Researcher: The target is a BrnT family toxin from an unclassified Paracoccus, possibly just one domain of it.

Target sequence: MVFGDQVFEDDNHLIIPSIREIDGEERFKVVGIVGEKLFTGVFVWRGERPRFISVRRSNKGEEKAYRTAC

Starting nanobody, numbered sequentially along the chain: DVQLVESGGGLVQPGGSLRLSCAASGRTSSIVATGWFRQAPGKAREFVVAISIVGITYDAVSLEGRFTISRDNAKNTVYLQINSLRPEDTAVYYCASASVISPRLGSLPESYQYWGQGTLVTVSS

A model of the two together, with the target as the first chain:
């Protein structure tokens, strides 16, 4: 199991906005390598800290964005 | 779109301090980081410091910790505190916002989509 704070430990992690605003809060994504695999954490920002909604394997678009940012 | 307005520049003596502000308006939900850059006359634009929406900061190592960045979420404003000012800090200071950020991207001006018009800081001996 991969927790969201592990994704932030990648020295090359990527932060991007989510285009969804479903529940009245802005969503964000952090993309980073955990172990040898690329993960995406989806979170909301609640003033002082992130609250993770999900952590999952990155999709093709997120992987492309991550590689382009490196 | 995003509009950024810097303020707080001025004339100051060496050893002094200034606090610069960067107020964001417009489509601010797309901002994941705000950075400060500076450009002295005849020089290339230089990265100073940046802060992400999660509070991670990215500092230029050469500035020796004299520059401190902070955010006021309620006001959509980012601040740059400059301490122990030196004549070589004289420059136009620009804030910029990014919709994608990583530790490597934070120092690259090409990573920032929106820029303010700049505020002049003059440090004279």
């Amino acid at each position: 199991m991969v927790f969201g704070d592990q994704v932030f430990e990648d020295d090359n992690h990527l932060i991007i906005p989510s285009i969804r605003e479903i529940d009245g809060e802005e969503r964000f994504k952090v993309v980073g390598i955990v172990g040898e695999k690329l993960f995406t954490g989806v979170f909301v920002w609640r003033g002082e800290r992130p609250r993770f909604i999900s952590v999952r394997r990155s999709n093709k678009g997120e992987e492309k964005a991550y590689r382009t940012a490196c | 779109d995003v509009q950024l307005v810097e303020s707080g520049g001025g004339l100051v003596q060496p050893g002094g301090s200034l606090r610069l502000s960067c107020a964001a308006s417009g489509r601010t939900s797309s901002i994941v980081a705000t950075g400060w850059f500076r450009q002295a006359p005849g020089k290339a634009r230089e990265f100073v410091v940046a802060i992400s929406i999660v509070g991670i900061t990215y500092d230029a190592v050469s500035l020796e910790g004299r520059f401190t960045i902070s955010r006021d979420n309620a006001k959509n404003t980012v601040y740059l505190q400059i301490n122990s000012l030196r004549p070589e800090d004289t420059a136009v200071y620009y804030c910029a916002s990014a919709s994608v950020i990583s530790p490597r991207l934070g120092s690259l001006p090409e990573s920032y989509q929106y820029w303010g018009q700049g505020t002049l800081v003059t440090v004279s001996s």

Modeller: All structures and binding outcomes here are computed, not measured.

Researcher: What happens with threonine in place of the nanobody's Ser52, leucine in place of Ile101 and tyrosine in place of Arg104?

Modeller: That design is a much poorer predicted binder than the start, with no reliable placement on the target. Originally, CDR2's Ser52 grazes target Ile15, while CDR3's Ile101 rests against that residue and shares a backbone hydrogen bond with it. Arg104 hydrogen-bonds to target Asn12. Which change matters is unclear.

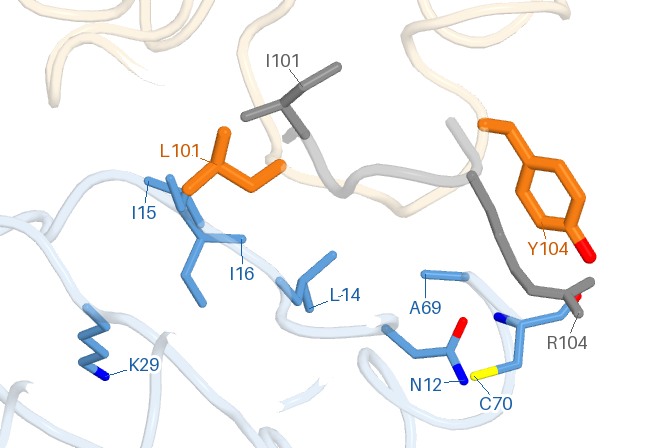
Leu101 and Tyr104 overlaid on the earlier pose near target Asn12 and Ile15, with old side chains gray, new ones orange and target residues blue. In every panel, a dashed line is a polar contact in that particular model; the description keeps to bonds found in a majority of the models.

Researcher: And threonine in place of Ser30, serine in place of Ile31, tyrosine in place of Ile53 and asparagine in place of Arg104?

Modeller: It underperforms the start badly in silico, and its pose is uncertain. The two CDR1 positions originally just brush target Pro17 and Phe28. Ile53, in CDR2, lies against Phe28, where tyrosine may be too bulky, and asparagine may fall short of target Asn12.

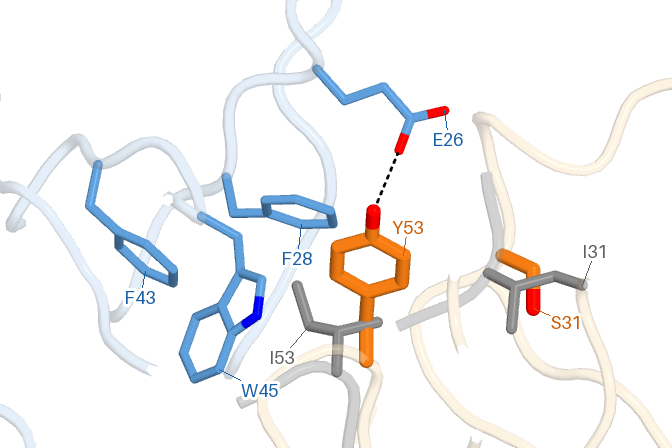
Tyr53 and Ser31 near target Glu26, Phe28, Phe43 and Trp45.

Researcher: What about phenylalanine in place of Ile53, threonine in place of Ile56 and asparagine in place of Ile101?

Modeller: These changes are predicted to diminish binding sharply, leaving no dependable pose. The three isoleucines meet target Phe28, Phe8 and His13, and Ile15, respectively. Making two of them polar plausibly weakens that largely hydrophobic fit.

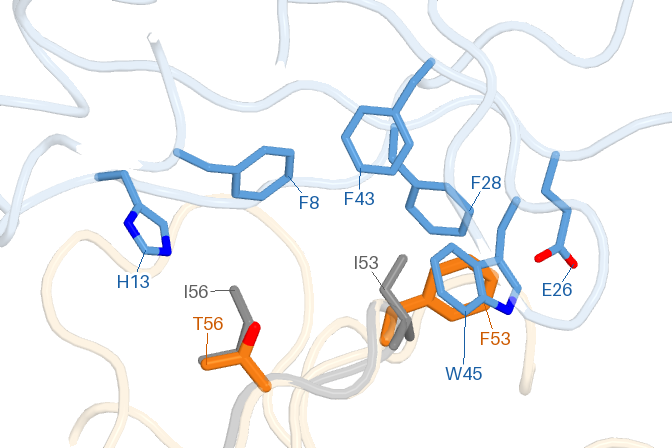
Phe53 and Thr56 overlaid on the earlier pose near target Phe8, His13 and Phe28.

Researcher: Take tyrosine in place of Val32, proline in place of Ile53, glutamate in place of Ser99 and alanine in place of Pro103.

Modeller: The result is a far poorer predicted binder that cannot be placed with confidence. CDR1's Val32 normally nestles among target Ile15, Ile16, Pro17 and Phe28, with Ser99 at the fringe. Tyrosine could crowd that spot, while alanine offers less than Pro103 to target Asp11, Asn12 and His13.

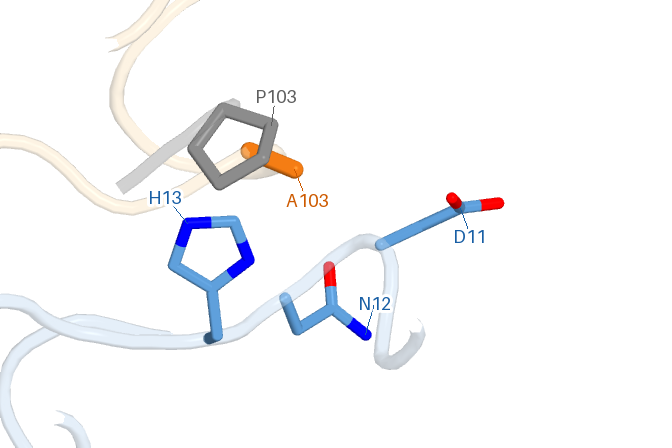
Alanine in place of Pro103, beside target Asp11, Asn12 and His13.

Researcher: How does asparagine in place of Ile53 do, with isoleucine in place of Pro103?

Modeller: It heavily underperforms the start in silico, without a trustworthy pose. Asparagine puts a polar amide where a hydrocarbon meets target Phe28. Losing proline may also loosen CDR3 beside the target's Asp11 to His13 loop.

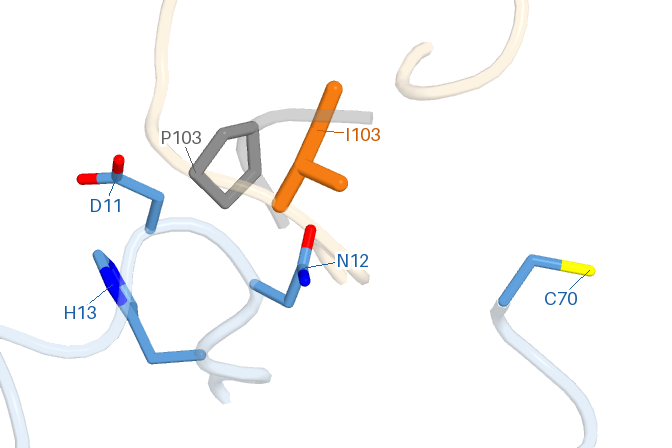
Isoleucine in place of Pro103, near target Asp11, Asn12 and His13.

Researcher: Suppose we have threonine in place of Ile31, leucine in place of Gly55 and aspartate in place of Ser102.

Modeller: Predicted binding diminishes greatly, and the pose is unresolved. Ile31 only skims the target and Gly55 makes no lasting contact, though glycine may help CDR2 turn. Ser102 sits against target Leu14, an unwelcoming neighbour for a charge.

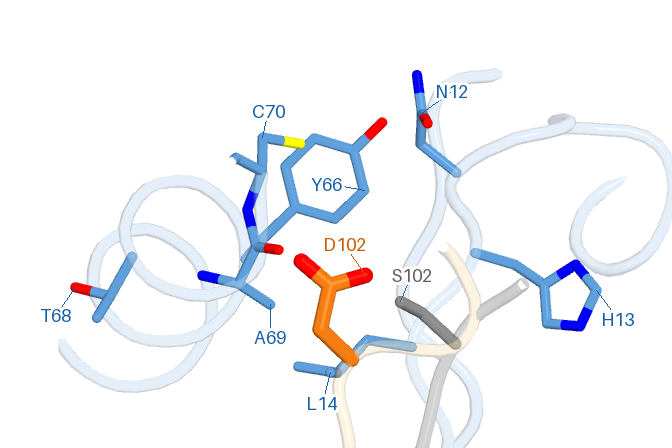
Aspartate in place of Ser102, overlaid on the earlier pose near target His13, Leu14 and Ala69.

Researcher: What of phenylalanine in place of Ile53 with asparagine in place of Ser102?

Modeller: This is a much poorer predicted binder, with no settled position. Both side chains grow where the originals already touch the target, at Phe28 and Leu14, so crowding at either is possible.

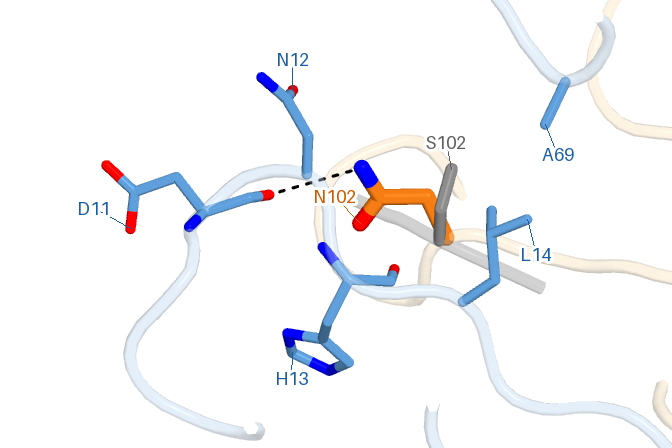
Asparagine in place of Ser102, near target Asn12, His13 and Leu14.

Researcher: And methionine in place of Val32, asparagine in place of Ser52 and lysine in place of Ile56?

Modeller: In silico it underperforms by a wide margin and yields no reliable complex. Flexible methionine may suit the hollow by target Ile15 and Phe28 less than compact valine does, and lysine brings charge toward target Phe8. The best design so far remains the start.

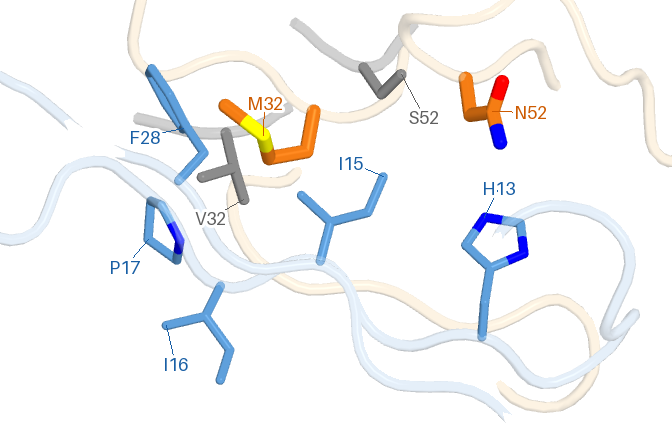
Met32 and Asn52 near target His13, Ile15, Pro17 and Phe28.

Researcher: What about glycine in place of Ala33, leucine in place of Ile53, asparagine in place of Ser99 and phenylalanine in place of Ile101?

Modeller: That is a better predicted binder, and all four changes carry forward. Leu53 reaches target Phe43 and Trp45 as well as Phe28, probably filling this aromatic patch more fully. Phe101 keeps the backbone bond to target Ile15 but loses the snug contact, while positions 33 and 99 still touch little or nothing. Arg104 gains a hydrogen bond to target Cys70's backbone, although Val32 leaves target Ile16 and Ile56 leaves target Phe8.

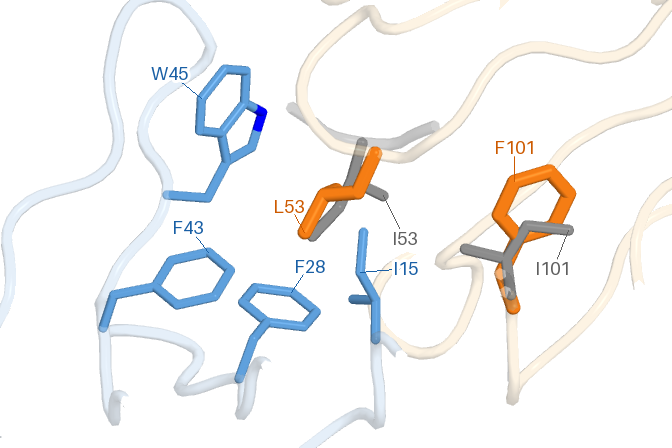
Leu53 and Phe101 with target Ile15, Phe28, Phe43 and Trp45.

Researcher: From there, how about isoleucine in place of Leu53, threonine in place of Val100 and valine in place of Phe101?

Modeller: It underperforms the best design so far in silico. Ile53 holds target Phe28 and Phe43 but misses Trp45. Thr100 adds target Ile16 to Leu14, Val101 nestles against target Ile15, and the lost contacts of Val32 and Ile56 return. Those gains do not compensate, suggesting that Trp45 matters, though a more polar position 100 could also cost something.

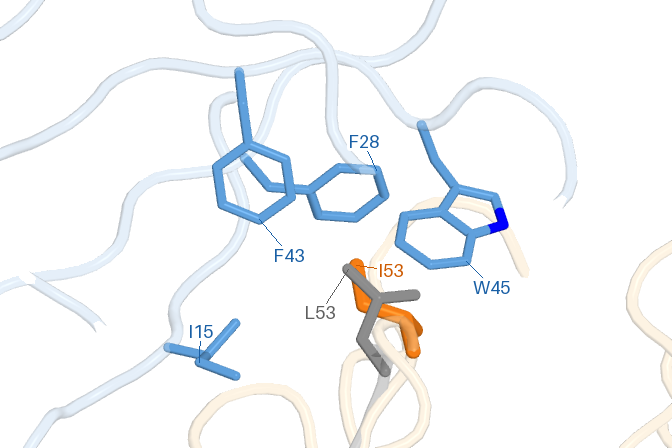
Isoleucine in place of Leu53, near target Phe28, Phe43 and Trp45.

Researcher: And isoleucine in place of Val32, with valine in place of Arg104?

Modeller: The pair is predicted to boost binding, giving a new best design so far. Ile32 keeps target Ile15, Pro17 and Phe28 and adds Ile16, as though its extra carbon fills a gap. Val104 gives up arginine's hydrogen bonds to the backbone of target Ala69 and Cys70, merely brushing them. Ser102 now bonds to Ala69's backbone, while Val100 slips off target Leu14.

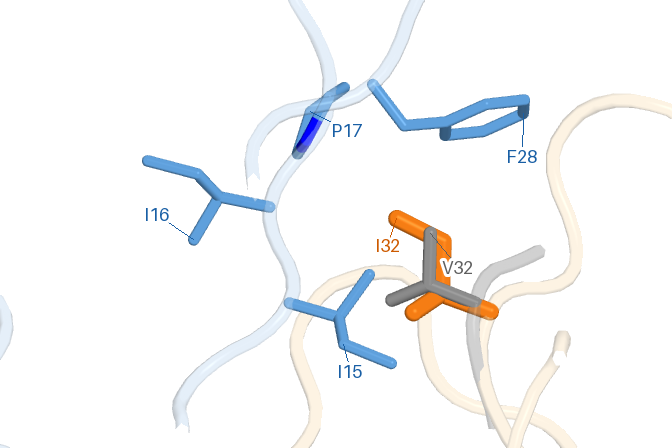
Isoleucine in place of Val32, among target Ile15, Ile16, Pro17 and Phe28.

Researcher: What does isoleucine in place of Leu53 do alongside alanine in place of Ser102?

Modeller: It makes a far poorer predicted binder than the best design so far, with an uncertain pose. Alanine lacks the hydroxyl that could supply Ser102's bond to target Ala69, and isoleucine may cover the aromatic patch less well. Since isoleucine at 53 is compatible with a pose in earlier designs, I suspect the serine.

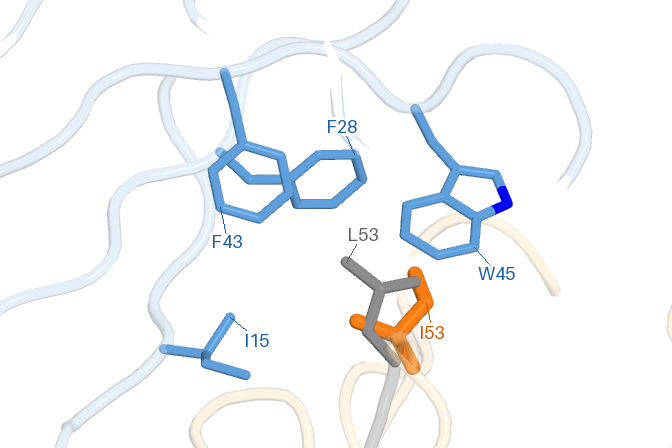
Isoleucine in place of Leu53, with target Ile15, Phe28, Phe43 and Trp45.

Researcher: Consider glycine in place of Ser29, phenylalanine in place of Asn99 and glycine in place of Val104.

Modeller: Together they diminish predicted binding. Ser29, in CDR1, hydrogen-bonds to target Glu26, whereas glycine only grazes it and Phe28. Phe99 stays at the edge of target Pro17, and Gly104 hardly reaches target Ala69. Ser102 also loses its bond to Ala69, so the missing polar links are a plausible cause.

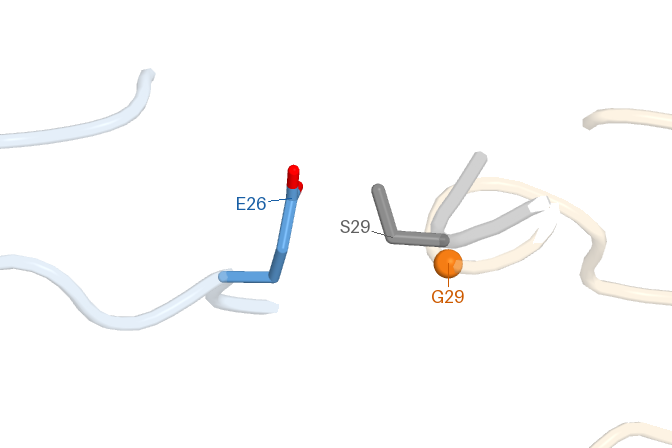
Glycine in place of Ser29, beside target Glu26.

Researcher: What about threonine in place of Ser29, leucine in place of Ile32, glutamine in place of Leu53 and leucine in place of Pro103?

Modeller: The design underperforms severely in silico and has no convincing placement. All four originals touch the target, Pro103 at Asn12. Leucine branches differently from isoleucine and may misfit beside target Ile15, while glutamine offers a polar tip to the aromatic patch.

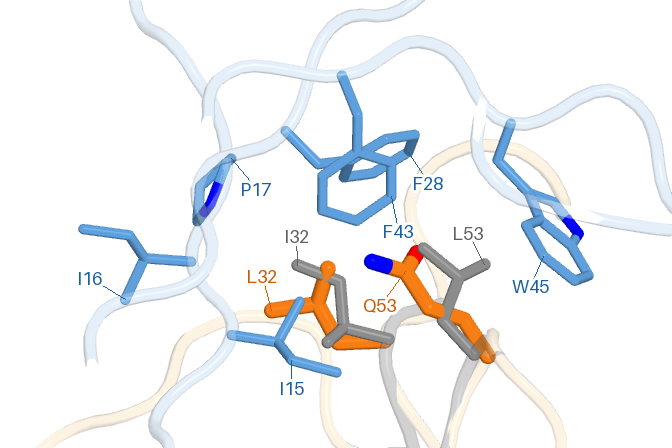
Leu32 and Gln53 overlaid on the earlier pose near target Ile15, Phe28, Phe43 and Trp45.

Researcher: And lysine in place of Tyr58, valine in place of Gly106 and threonine in place of Ser111?

Modeller: That is a far better predicted binder and becomes the best design so far. Direct contacts do not explain it: CDR2's Tyr58 only skims target His13, and none of the replacements touches the target steadily. Elsewhere, Ile56 engages target Phe8 and His13, and Phe101 settles against target Ile15, while Ser102 loses its bond to target Ala69 and Pro103 leaves target Asn12. The loops may be repositioned indirectly.

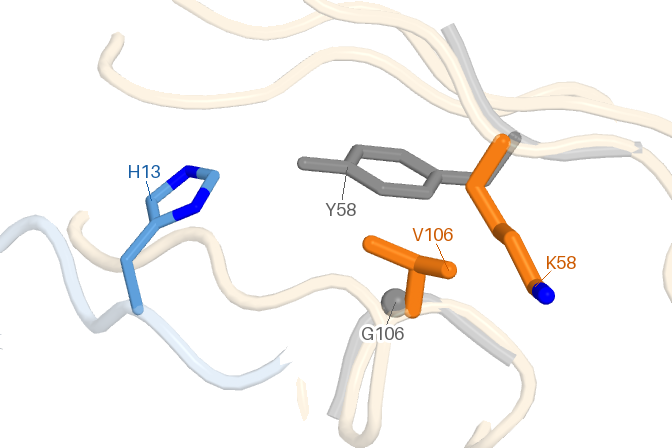
Lys58 and Val106, shown with target His13.

Researcher: How about arginine in place of Ser52, proline in place of Ile56, leucine in place of Val100 and threonine in place of Ser102?

Modeller: Against the best design so far, predicted binding diminishes steeply, and no firm pose emerges. Val100 and Ser102 both lie against target Leu14, with Ser102 now bonding to target His13's backbone, so larger residues may not fit. Arginine adds bulk near target Ile15, and proline may distort CDR2 beside target Phe8.

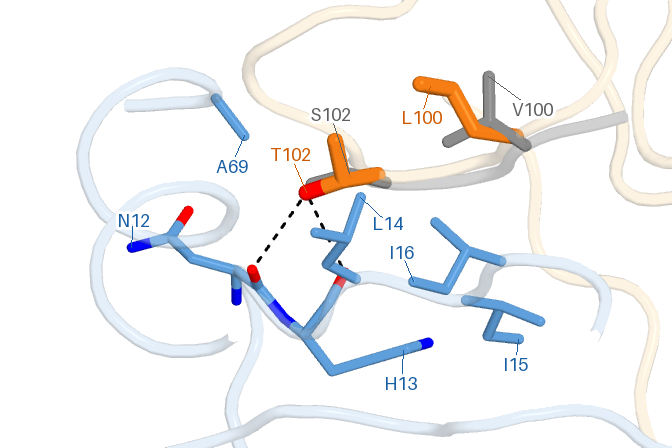
Thr102 and Leu100 near target His13, Leu14, Ile15 and Ile16.

Researcher: Take threonine in place of Ser29, lysine in place of Leu53, phenylalanine in place of Pro103 and isoleucine in place of Leu105.

Modeller: This is a much poorer predicted binder, its position on the target unclear. Lysine introduces charge where Leu53 meets target Phe28 and Trp45. The others risk disturbing contacts with target Glu26, Asp11, His13 and Ala69, so blame cannot be assigned.

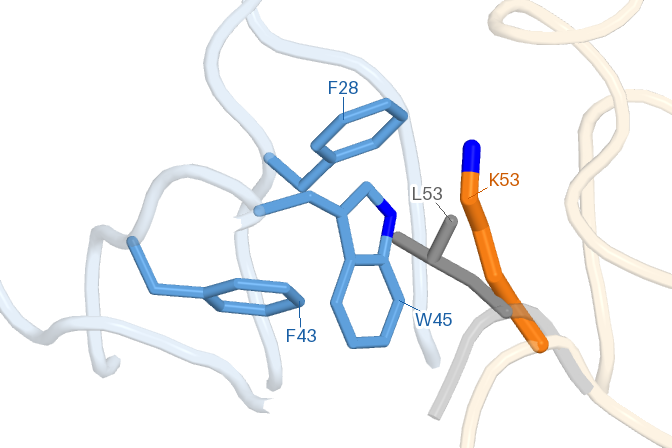
Lysine in place of Leu53, near target Phe28, Phe43 and Trp45.

Researcher: What about asparagine in place of Ser30, valine in place of Ile32, isoleucine in place of Leu53 and serine in place of Leu105?

Modeller: It underperforms markedly in silico. Val32 retains isoleucine's partners and Asn30 meets target Pro17, but Ile53 trades target Trp45 for Phe43, and Ser105 scarcely reaches target Ala69. Ser29 still touches target Glu26 without its hydrogen bond, and Pro103 leaves target Asp11. New contacts from Ser102 and Val104 to target Asn12 apparently cannot offset these losses.

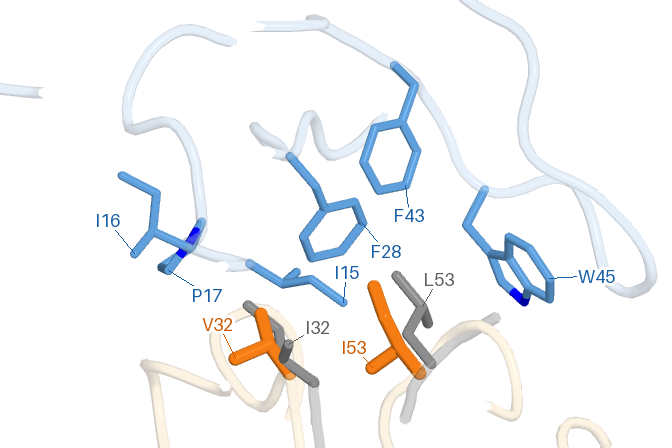
Val32 and Ile53 with target Ile15, Phe28, Phe43 and Trp45.

Researcher: And proline in place of Val54, leucine in place of Ile56 and alanine in place of Pro103?

Modeller: They are predicted to diminish binding substantially. Pro54 keeps target Phe8 and Trp45 but swaps Phe43 for Ile15. Leu56 holds target His13 and loses Phe8, while Ala103 loses His13 and only brushes Asp11. Ser29's bond to target Glu26 disappears, Ser102's moves from His13 to target Ala69, and Val104 gains target Cys70. Thinner coverage of the aromatic residues may be responsible.

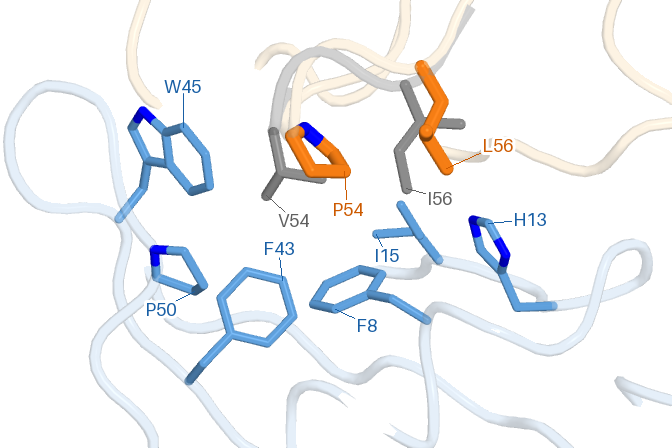
Pro54 and Leu56 near target Phe8, His13, Ile15, Phe43 and Trp45.

Researcher: Which design comes out best overall?

Modeller: The one that introduces Lys58, Val106 and Thr111, while inheriting Ile32, Gly33, Leu53, Asn99, Phe101 and Val104. It is a far better predicted binder than the start, with a confidently modelled interface.

Its sequence: DVQLVESGGGLVQPGGSLRLSCAASGRTSSIIGTGWFRQAPGKAREFVVAISLVGITKDAVSLEGRFTISRDNAKNTVYLQINSLRPEDTAVYYCASANVFSPVLVSLPETYQYWGQGTLVTVSS

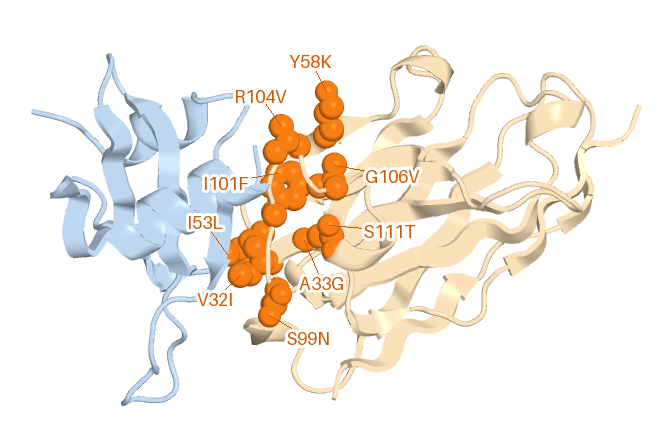
The whole final complex, with the target pale blue, the nanobody pale orange and side chains that differ from the start as orange spheres.

Researcher: What does this target want from a binder?

Modeller: The predictions favor branched hydrophobic side chains over its nonpolar face. Nanobody Ile32 fits among target Ile15, Ile16, Pro17 and Phe28, and Leu53, Val54 and Ile56 together cover target Phe8, Phe28, Phe43 and Trp45.

In CDR3, they favor Phe101 with its backbone bonded to target Ile15, small Val100 and Ser102 against target Leu14, Pro103 beside target Asp11 and His13, and aliphatic Val104 and Leu105 at target Ala69. Hydrogen bonds from Ser29 to target Glu26, Ser102 to target His13's backbone and framework Asn73 to target Gly47's backbone complete the interface. Positions outside it, such as 58, 106 and 111, can matter too.

The predictions disfavor aromatic, polar or charged residues at nanobody position 53, and designs that replace Ser29, Ile56, Ser102 or Pro103. Because changes always come in groups, each individual preference remains an inference.